# Fitting a nanobody to a Sphingomonas YCII-related protein

The nanobody covers a mostly helical surface on its target, a YCII-related domain-containing protein from Sphingomonas. Alanines, leucines and a tryptophan lie there among charged side chains.

Target sequence: MCVVLLTYTVPLDEIDAKMKAHMKWLDAGYEAGLFLASGRRVPRTGGVILVRGHRKEVEALVASDPFVGSGAAQAEVIEFNASQASDGFAELIA

Starting nanobody: QVQLQESGGGLVQAGGSLRLSCAASGSISSIELAGWYRQAPGKQREFVAISAGSFIEYAGSVKGRFTISRDNAKNTVYLQMNSLEPEDTAVYYCNVFVNDDLYWGQGTQVTVSA

Predicted structure:
């Protein structure tokens, strides 16, 4: 399992201009069952994506995000082994 | 404008092989992400394979039998399908993330007979 932390490096109006492309990229990840959840950080300084996979592989995937590929955001990928989960998420447990 | 054309589908006996192609045409930068999906009659479309740079993943039911690949010079995505089973019968669709948008093909029928 990975947590992807996106941090914006450009003003929000430039982020908003790329938001549609980013959302289409997210659609591809959800279609493949790779993305479990995603959303804006609070305060609005970036985003978070919960992703199936190992760090190196997820880093390669995230490089194709329009935010990351354009330099509008930087990504940090945190891999963890899920050892506990609530009901309905038991498949995430390593 | 980007258009996808799938080809390579058809009728094959169980245990056989097919190679699907998905050719992207139009004003194309580089394909950032490509995937294959399938839909059997009366079922929801399901994931088959995805490629994004060095990232490659397969559905568990096809892992070890199917291989996704790309030829970026030809803007073409492939799905090599080996050891086909009747349960693989479906319409196969490709999708491609390119030019900041996600495009879908029209589908190609794959039929695997016992």
């Amino acid at each position: 399992m990975c947590v992807v932390l996106l941090t914006y490096t450009v003003p929000l109006d430039e982020i908003d201009a790329k938001m549609k492309a980013h959302m289409k990229w997210l659609d591809a990840g959800y279609e493949a069952g790779l993305f479990l959840a995603s959303g804006r950080r609070v305060p609005r300084t970036g985003g978070v994506i919960l992703v199936r996979g190992h760090r190196k592989e997820v880093e390669a995937l995230v490089a194709s995000d329009p935010f990351v590929g354009s330099g509008a955001a930087q990504a940090e990928v945190i891999e963890f082994n899920a050892s506990q989960a609530s009901d309905g998420f038991a498949e995430l447990i390593a | 404008q980007v258009q996808l054309q799938e080809s390579g589908g058809g009728l094959v006996q169980a245990g056989g092989s097919l190679r699907l192609s998905c050719a992207a045409s139009g004003s194309i930068s580089s394909i950032e992400l490509a995937g294959w999906y399938r839909q059997a009659p009366g079922k929801q479309r399901e994931f088959v394979a995805i490629s994004a740079g060095s990232f490659i993943e397969y559905a568990g039911s096809v892992k070890g039998r199917f291989t996704i690949s790309r030829d970026n010079a030809k803007n073409t995505v492939y799905l090599q399908m080996n050891s086909l089973e009747p349960e693989d019968t479906a319409v196969y669709y490709c999708n491609v993330f390119v030019n900041d948008d996600l495009y879908w093909g029209q589908g190609t029928q794959v039929t695997v007979s016992a």

Numbering runs sequentially along each chain, rather than by an antibody scheme. Every structure here, and every gain, loss or tie, is computed rather than measured. Each mutant is compared with the parent sequence, meaning the best design so far.

## F55→W

Q: F55 in the binder's CDR2 rests against target L34, E57 and L61. How does tryptophan fare there?

A: It ranks worse, so F55 stays. W55 keeps those contacts and adds target G53 and V58, but the larger ring may fit less comfortably.

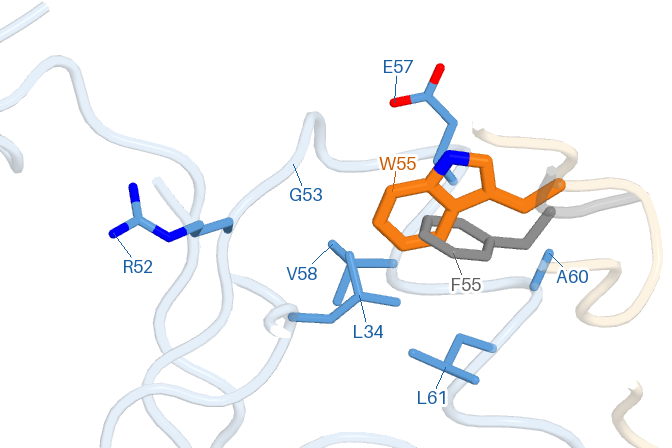
F55→W near target L34, E57, V58 and L61, with the old side chain gray, the new one orange and target residues blue. These views use one predicted model apiece and draw its polar contacts as dashes; the text counts only contacts that most of the models share.

## E57→R

Q: The binder's E57, in CDR2, only grazes target L34. What does reversing its charge do?

A: The mutant ranks better and becomes the parent sequence. R57 lies against target L34, hydrogen-bonds to the backbone of R52 and forms a salt bridge with the target's own E57. Attraction probably replaces repulsion between two glutamates.

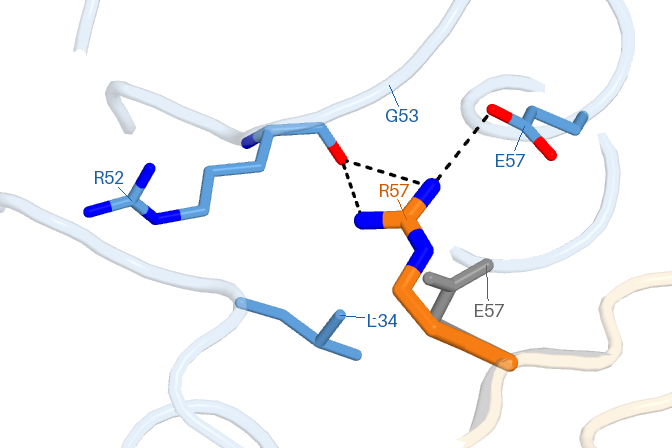
Binder E57→R beside target L34, R52, G53 and E57.

## L33→R

Q: L33 in CDR1 sits against target A28. What happens with arginine?

A: The mutant is far less likely to bind, by the model, and is dropped. No reliable complex is predicted, perhaps because a charge is costly to bury against this nonpolar patch.

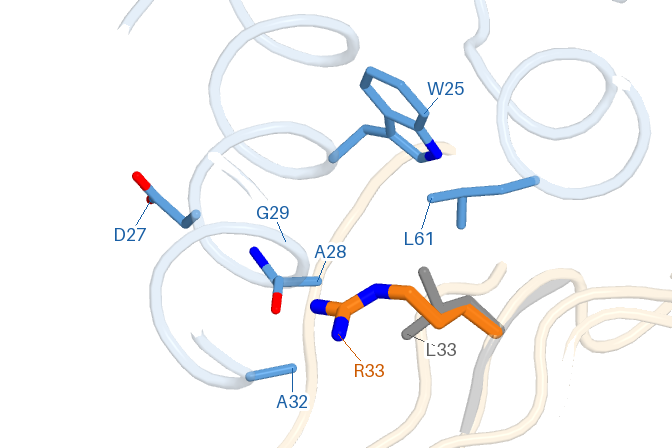
L33→R laid onto the earlier design's pose, near target W25, A28 and L61.

## E32→D

Q: E32 in CDR1 just brushes target S64. Does shortening it to aspartate matter?

A: The ranking is about the same, and E32 stays. D32 has the same charge and the same faint contact, which may explain the tie.

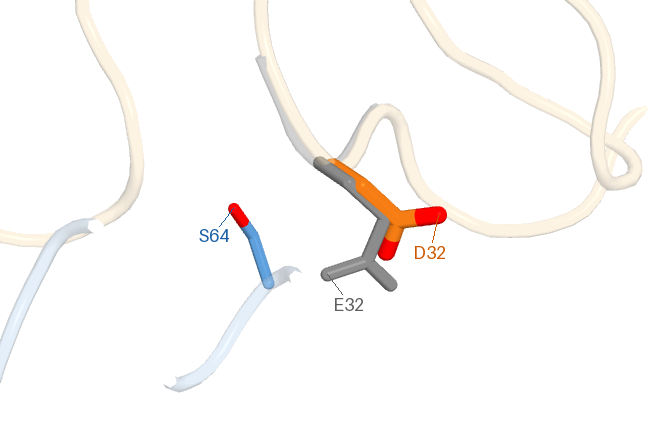
E32→D beside target S64.

## E32→K

Q: What if binder E32, at the fringe of target S64, becomes lysine?

A: This mutant is more likely to bind, by the model, and K32 is carried forward. It still hardly reaches S64, so contacts do not explain the gain. A positive charge may suit the target's acidic residues at longer range.

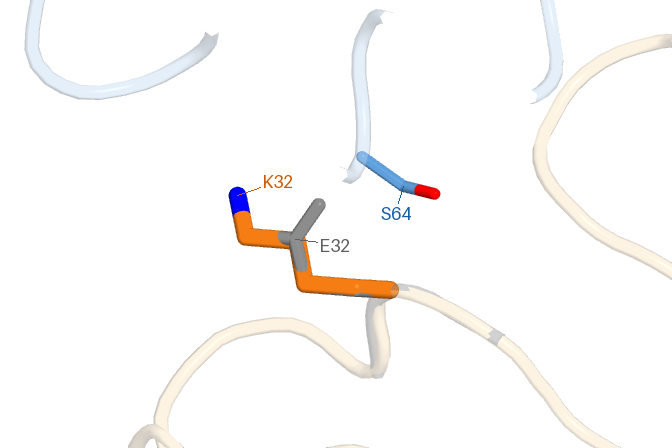
E32→K beside target S64.

## F97→I

Q: F97 in CDR3 lies against target K24, W25 and P66. How does the smaller isoleucine compare?

A: It ranks better and joins the parent sequence. I97 touches only W25. Binder K32 and L33 now settle against target S64, and binder D100 against P66. Binder L33 leaves target A28, while binder Y37 loses its packing and backbone hydrogen bond with A32. Removing the ring may let the loops seat more favorably.

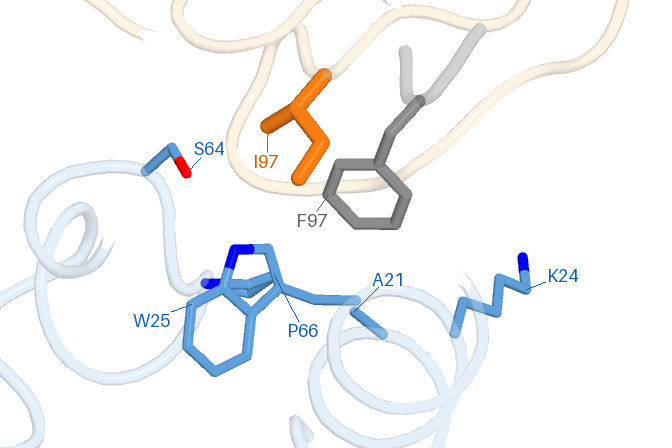
F97→I near target K24, W25, S64 and P66.

## L102→M

Q: L102 in CDR3 now leans on target K24. What does methionine do there?

A: The result is roughly a tie, so L102 remains. M102 touches target K24 and A28, binder Y37 hydrogen-bonds to the A28 backbone, and binder I97 reaches target P66. A flexible nonpolar chain seems to stand in for leucine without improving on it.

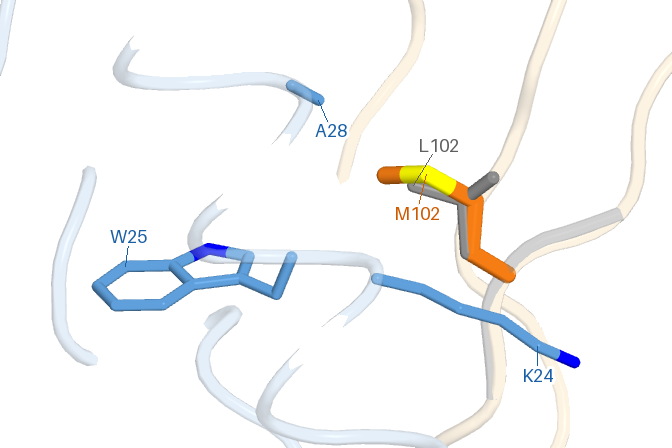
L102→M near target K24, W25 and A28.

## R57→Q

Q: Binder R57 touches target L34 and pairs with target E57. How does neutral glutamine fare?

A: It ranks far worse, and R57 is kept. Q57 scarcely meets L34 and makes no salt bridge, suggesting that charge and packing both matter here.

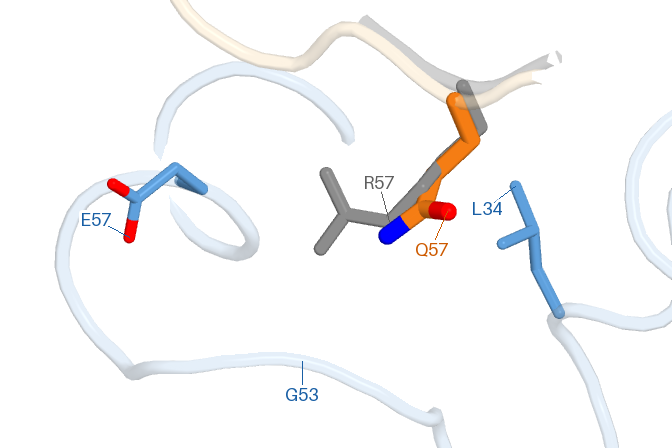
R57→Q near target L34, G53 and E57.

## L102→I

Q: Binder L102 rests on target K24. What follows from swapping it for its isomer, isoleucine?

A: Binding becomes far less likely, by the model, so leucine stays. The mutant cannot be placed on the target with confidence. Branching closer to the backbone may disturb the local fit.

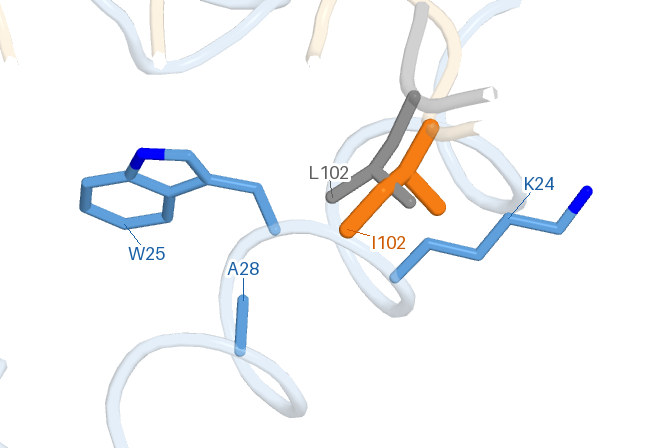
L102→I with target K24, W25 and A28.

## N95→H

Q: N95 in CDR3 makes only glancing contact with target A28. What is the effect of histidine?

A: The mutant ranks far worse and is set aside. H95 is just as marginal a contact, but binder I50 loses target L34 and binder D100 loses target G69. The ring may shift how the nanobody sits.

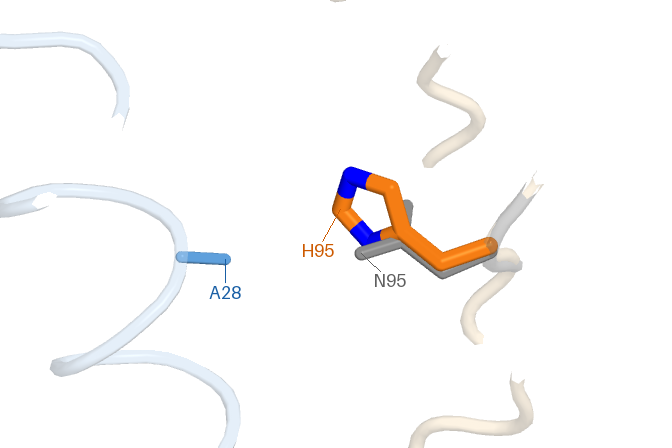
N95→H beside target A28.

## K32→H

Q: Binder K32 lies against target S64. How does histidine compare?

A: It ranks worse, leaving K32 in place. H32 still meets S64, binder Y37 gains a hydrogen bond to the target's A28 backbone, and binder I97 reaches P66. These contacts do not explain the decline, but histidine is mostly neutral, which fits a preference for positive charge.

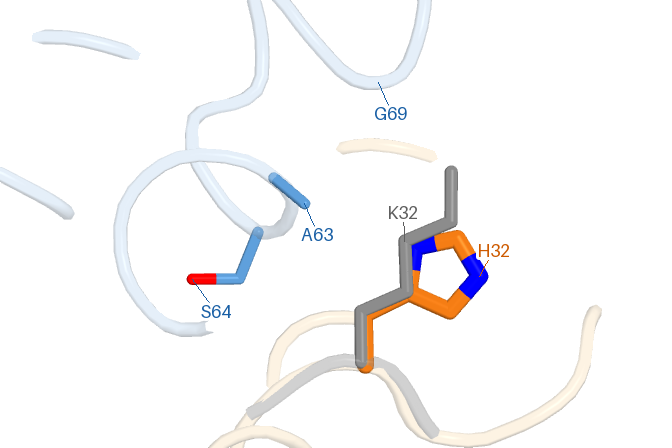
K32→H near target A63, S64 and G69.

## L102→R

Q: What happens when binder L102, against target K24, becomes arginine?

A: The replacement ranks far worse and is not kept. R102 touches target K24 and A28 and forms a salt bridge with E31, while binder R45 loses its own bridge to E31. Binder L33 moves from target S64 to A28, and binder D100 leaves P66. The new ion pair may simply displace an existing one and unsettle the loops.

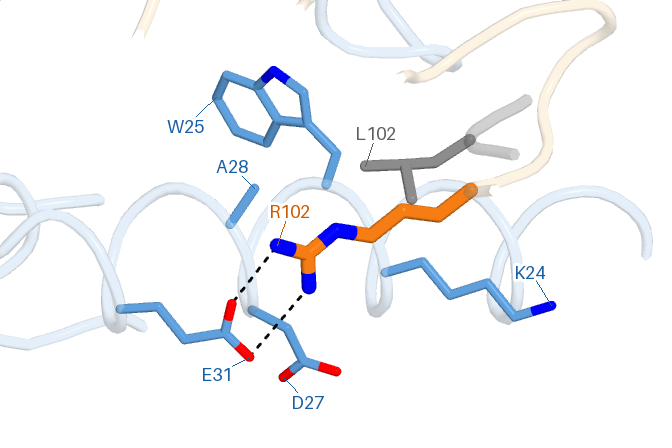
L102→R near target K24, A28 and E31.

## L33→W

Q: Binder L33 now contacts target S64. What does a bulky tryptophan change?

A: The ranking holds about level, and L33 stays. W33 spans target W25, A28, L61 and S64. Binder K32 and Y37 gain hydrogen bonds to the target backbone at G69 and A28, respectively, but binder I50 loses L34. The gains and the loss may cancel.

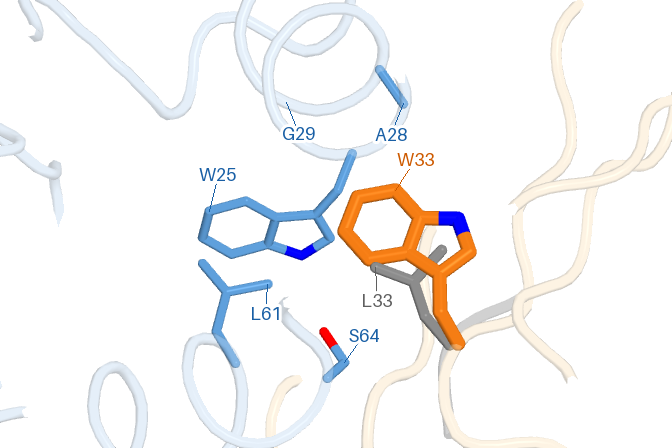
L33→W near target W25, A28, L61 and S64.

## R57→G

Q: Binder R57 meets target L34 and E57. How does glycine, with no side chain, perform?

A: By the model, it is far less likely to bind, and R57 remains. No dependable binding arrangement emerges, plausibly because charge and packing vanish while the backbone loosens.

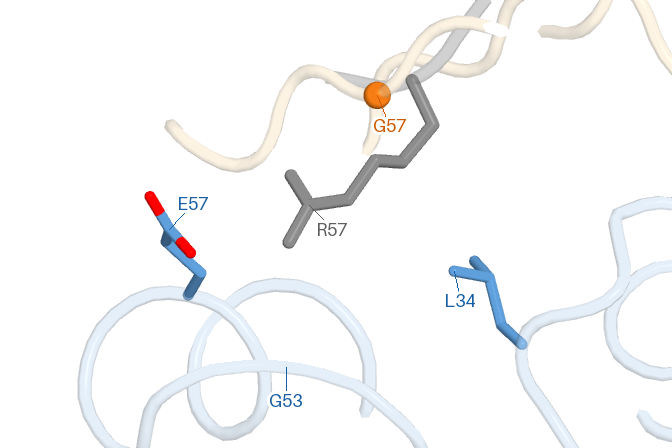
R57→G with target L34, G53 and E57.

## S54→G

Q: S54 in CDR2 skims target K56, E57 and A60. What does glycine do here?

A: It makes little difference to the ranking, so S54 is retained. G54 brushes only A60, and the serine side chain probably contributes little.

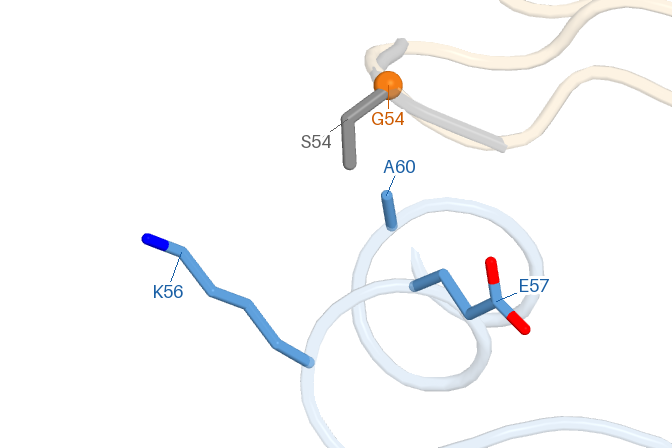
S54→G near target K56, E57 and A60.

## I50→N

Q: I50 in CDR2 presses on target L34. How does asparagine, similar in size but polar, compare?

A: It ranks far worse and is discarded. The prediction gives no trustworthy placement, and an amide is probably a poor partner for the target's leucine.

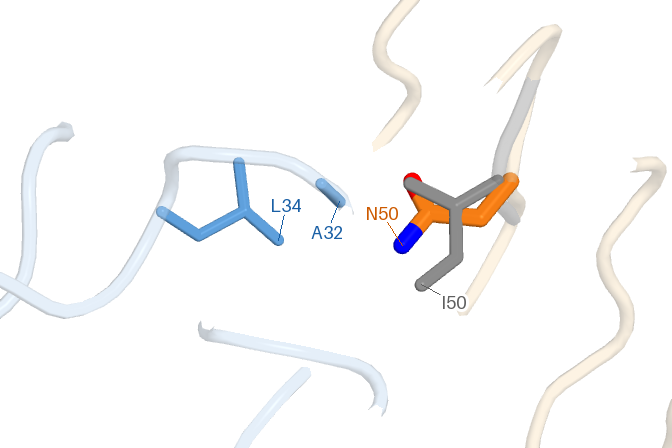
I50→N laid onto the earlier design's pose, near target A32 and L34.

## L102→F

Q: Binder L102 touches target K24. What comes of putting an aromatic ring there?

A: The mutant ranks far worse, so L102 stays. F102 contacts target K24, W25 and A28. Binder K32 and Y37 gain hydrogen bonds to the target backbone, and binder I97 reaches P66. However, binder D101 loses target A21 and its salt bridge with K24, so the ring may crowd out a more valuable interaction.

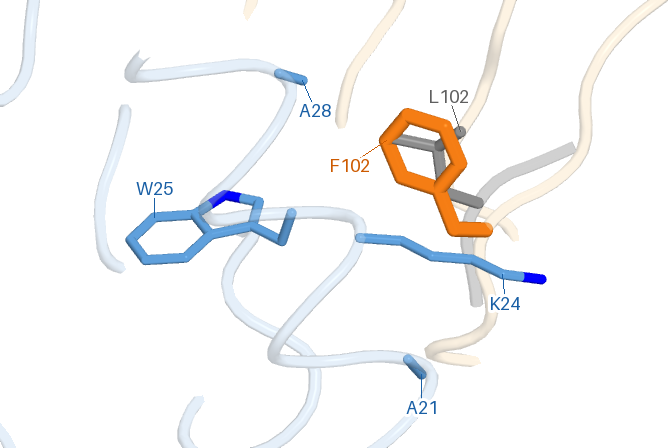
L102→F near target A21, K24, W25 and A28.

## R57→K

Q: Binder R57 lies on target L34 and bridges to target E57. How does lysine fare?

A: The two rank about equally, and arginine is kept. K57 touches target L34 and hydrogen-bonds to the backbone of A32 and G33, while binder I50 loses L34. The salt bridge is absent, so a long, positive side chain may matter more than that particular pairing.

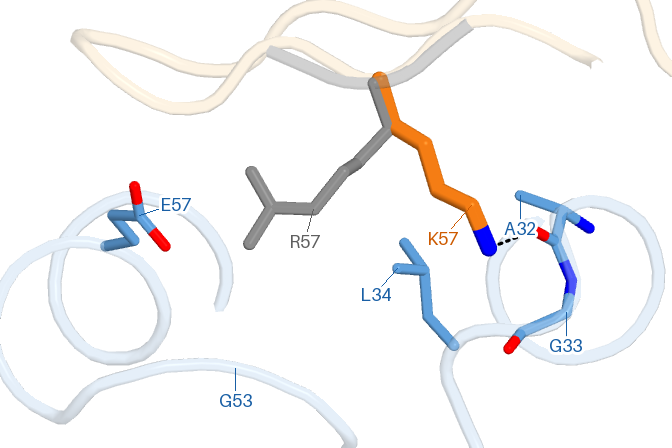
R57→K near target A32, G33, L34 and E57.

## E32→K/E57→R/F97→I

The best design overall carries these three replacements. It ranks far better than the starting nanobody, and its interface is predicted with confidence.

Final sequence: QVQLQESGGGLVQAGGSLRLSCAASGSISSIKLAGWYRQAPGKQREFVAISAGSFIRYAGSVKGRFTISRDNAKNTVYLQMNSLEPEDTAVYYCNVIVNDDLYWGQGTQVTVSA

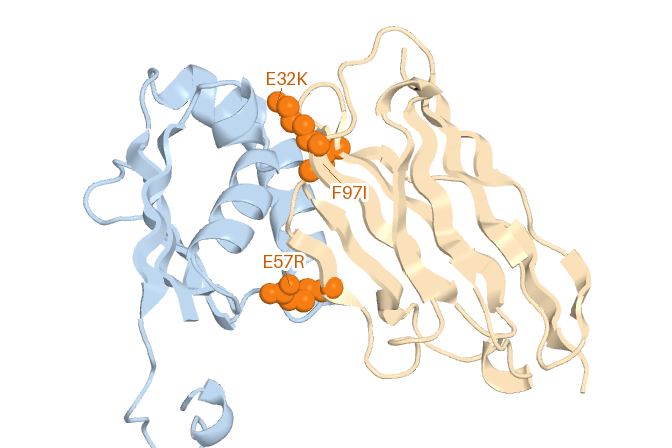
The whole final complex, with the target pale blue, the binder pale orange and the E32→K/E57→R/F97→I side chains as orange spheres.

## What this target wants from a binder

The predictions favor nonpolar cover for target L34, V58 and L61, supplied by binder I50, A52 and F55. Beside it, binder position 57 does best with a long, positive side chain, either arginine or lysine. In CDR1, lysine is preferred at 32, and 33 accepts hydrophobic leucine or tryptophan.

In CDR3, they favor isoleucine over phenylalanine at 97, against target W25, and leucine or methionine at 102, against target K24. Binder D101 pairs with K24, and D100 rests on target P66, G69 and S70. Framework Y37, R45 and F47 cover target E31 and A32. These aspartate and framework positions are never varied, so their preferences are unknown.

The replacements to avoid in the binder are arginine at 33, asparagine at 50, tryptophan at 55, glutamate, glutamine or glycine at 57, histidine at 95, and isoleucine, arginine or phenylalanine at 102. Across these mutants, the predictions appear to reward suitable charge and shape more than added contacts.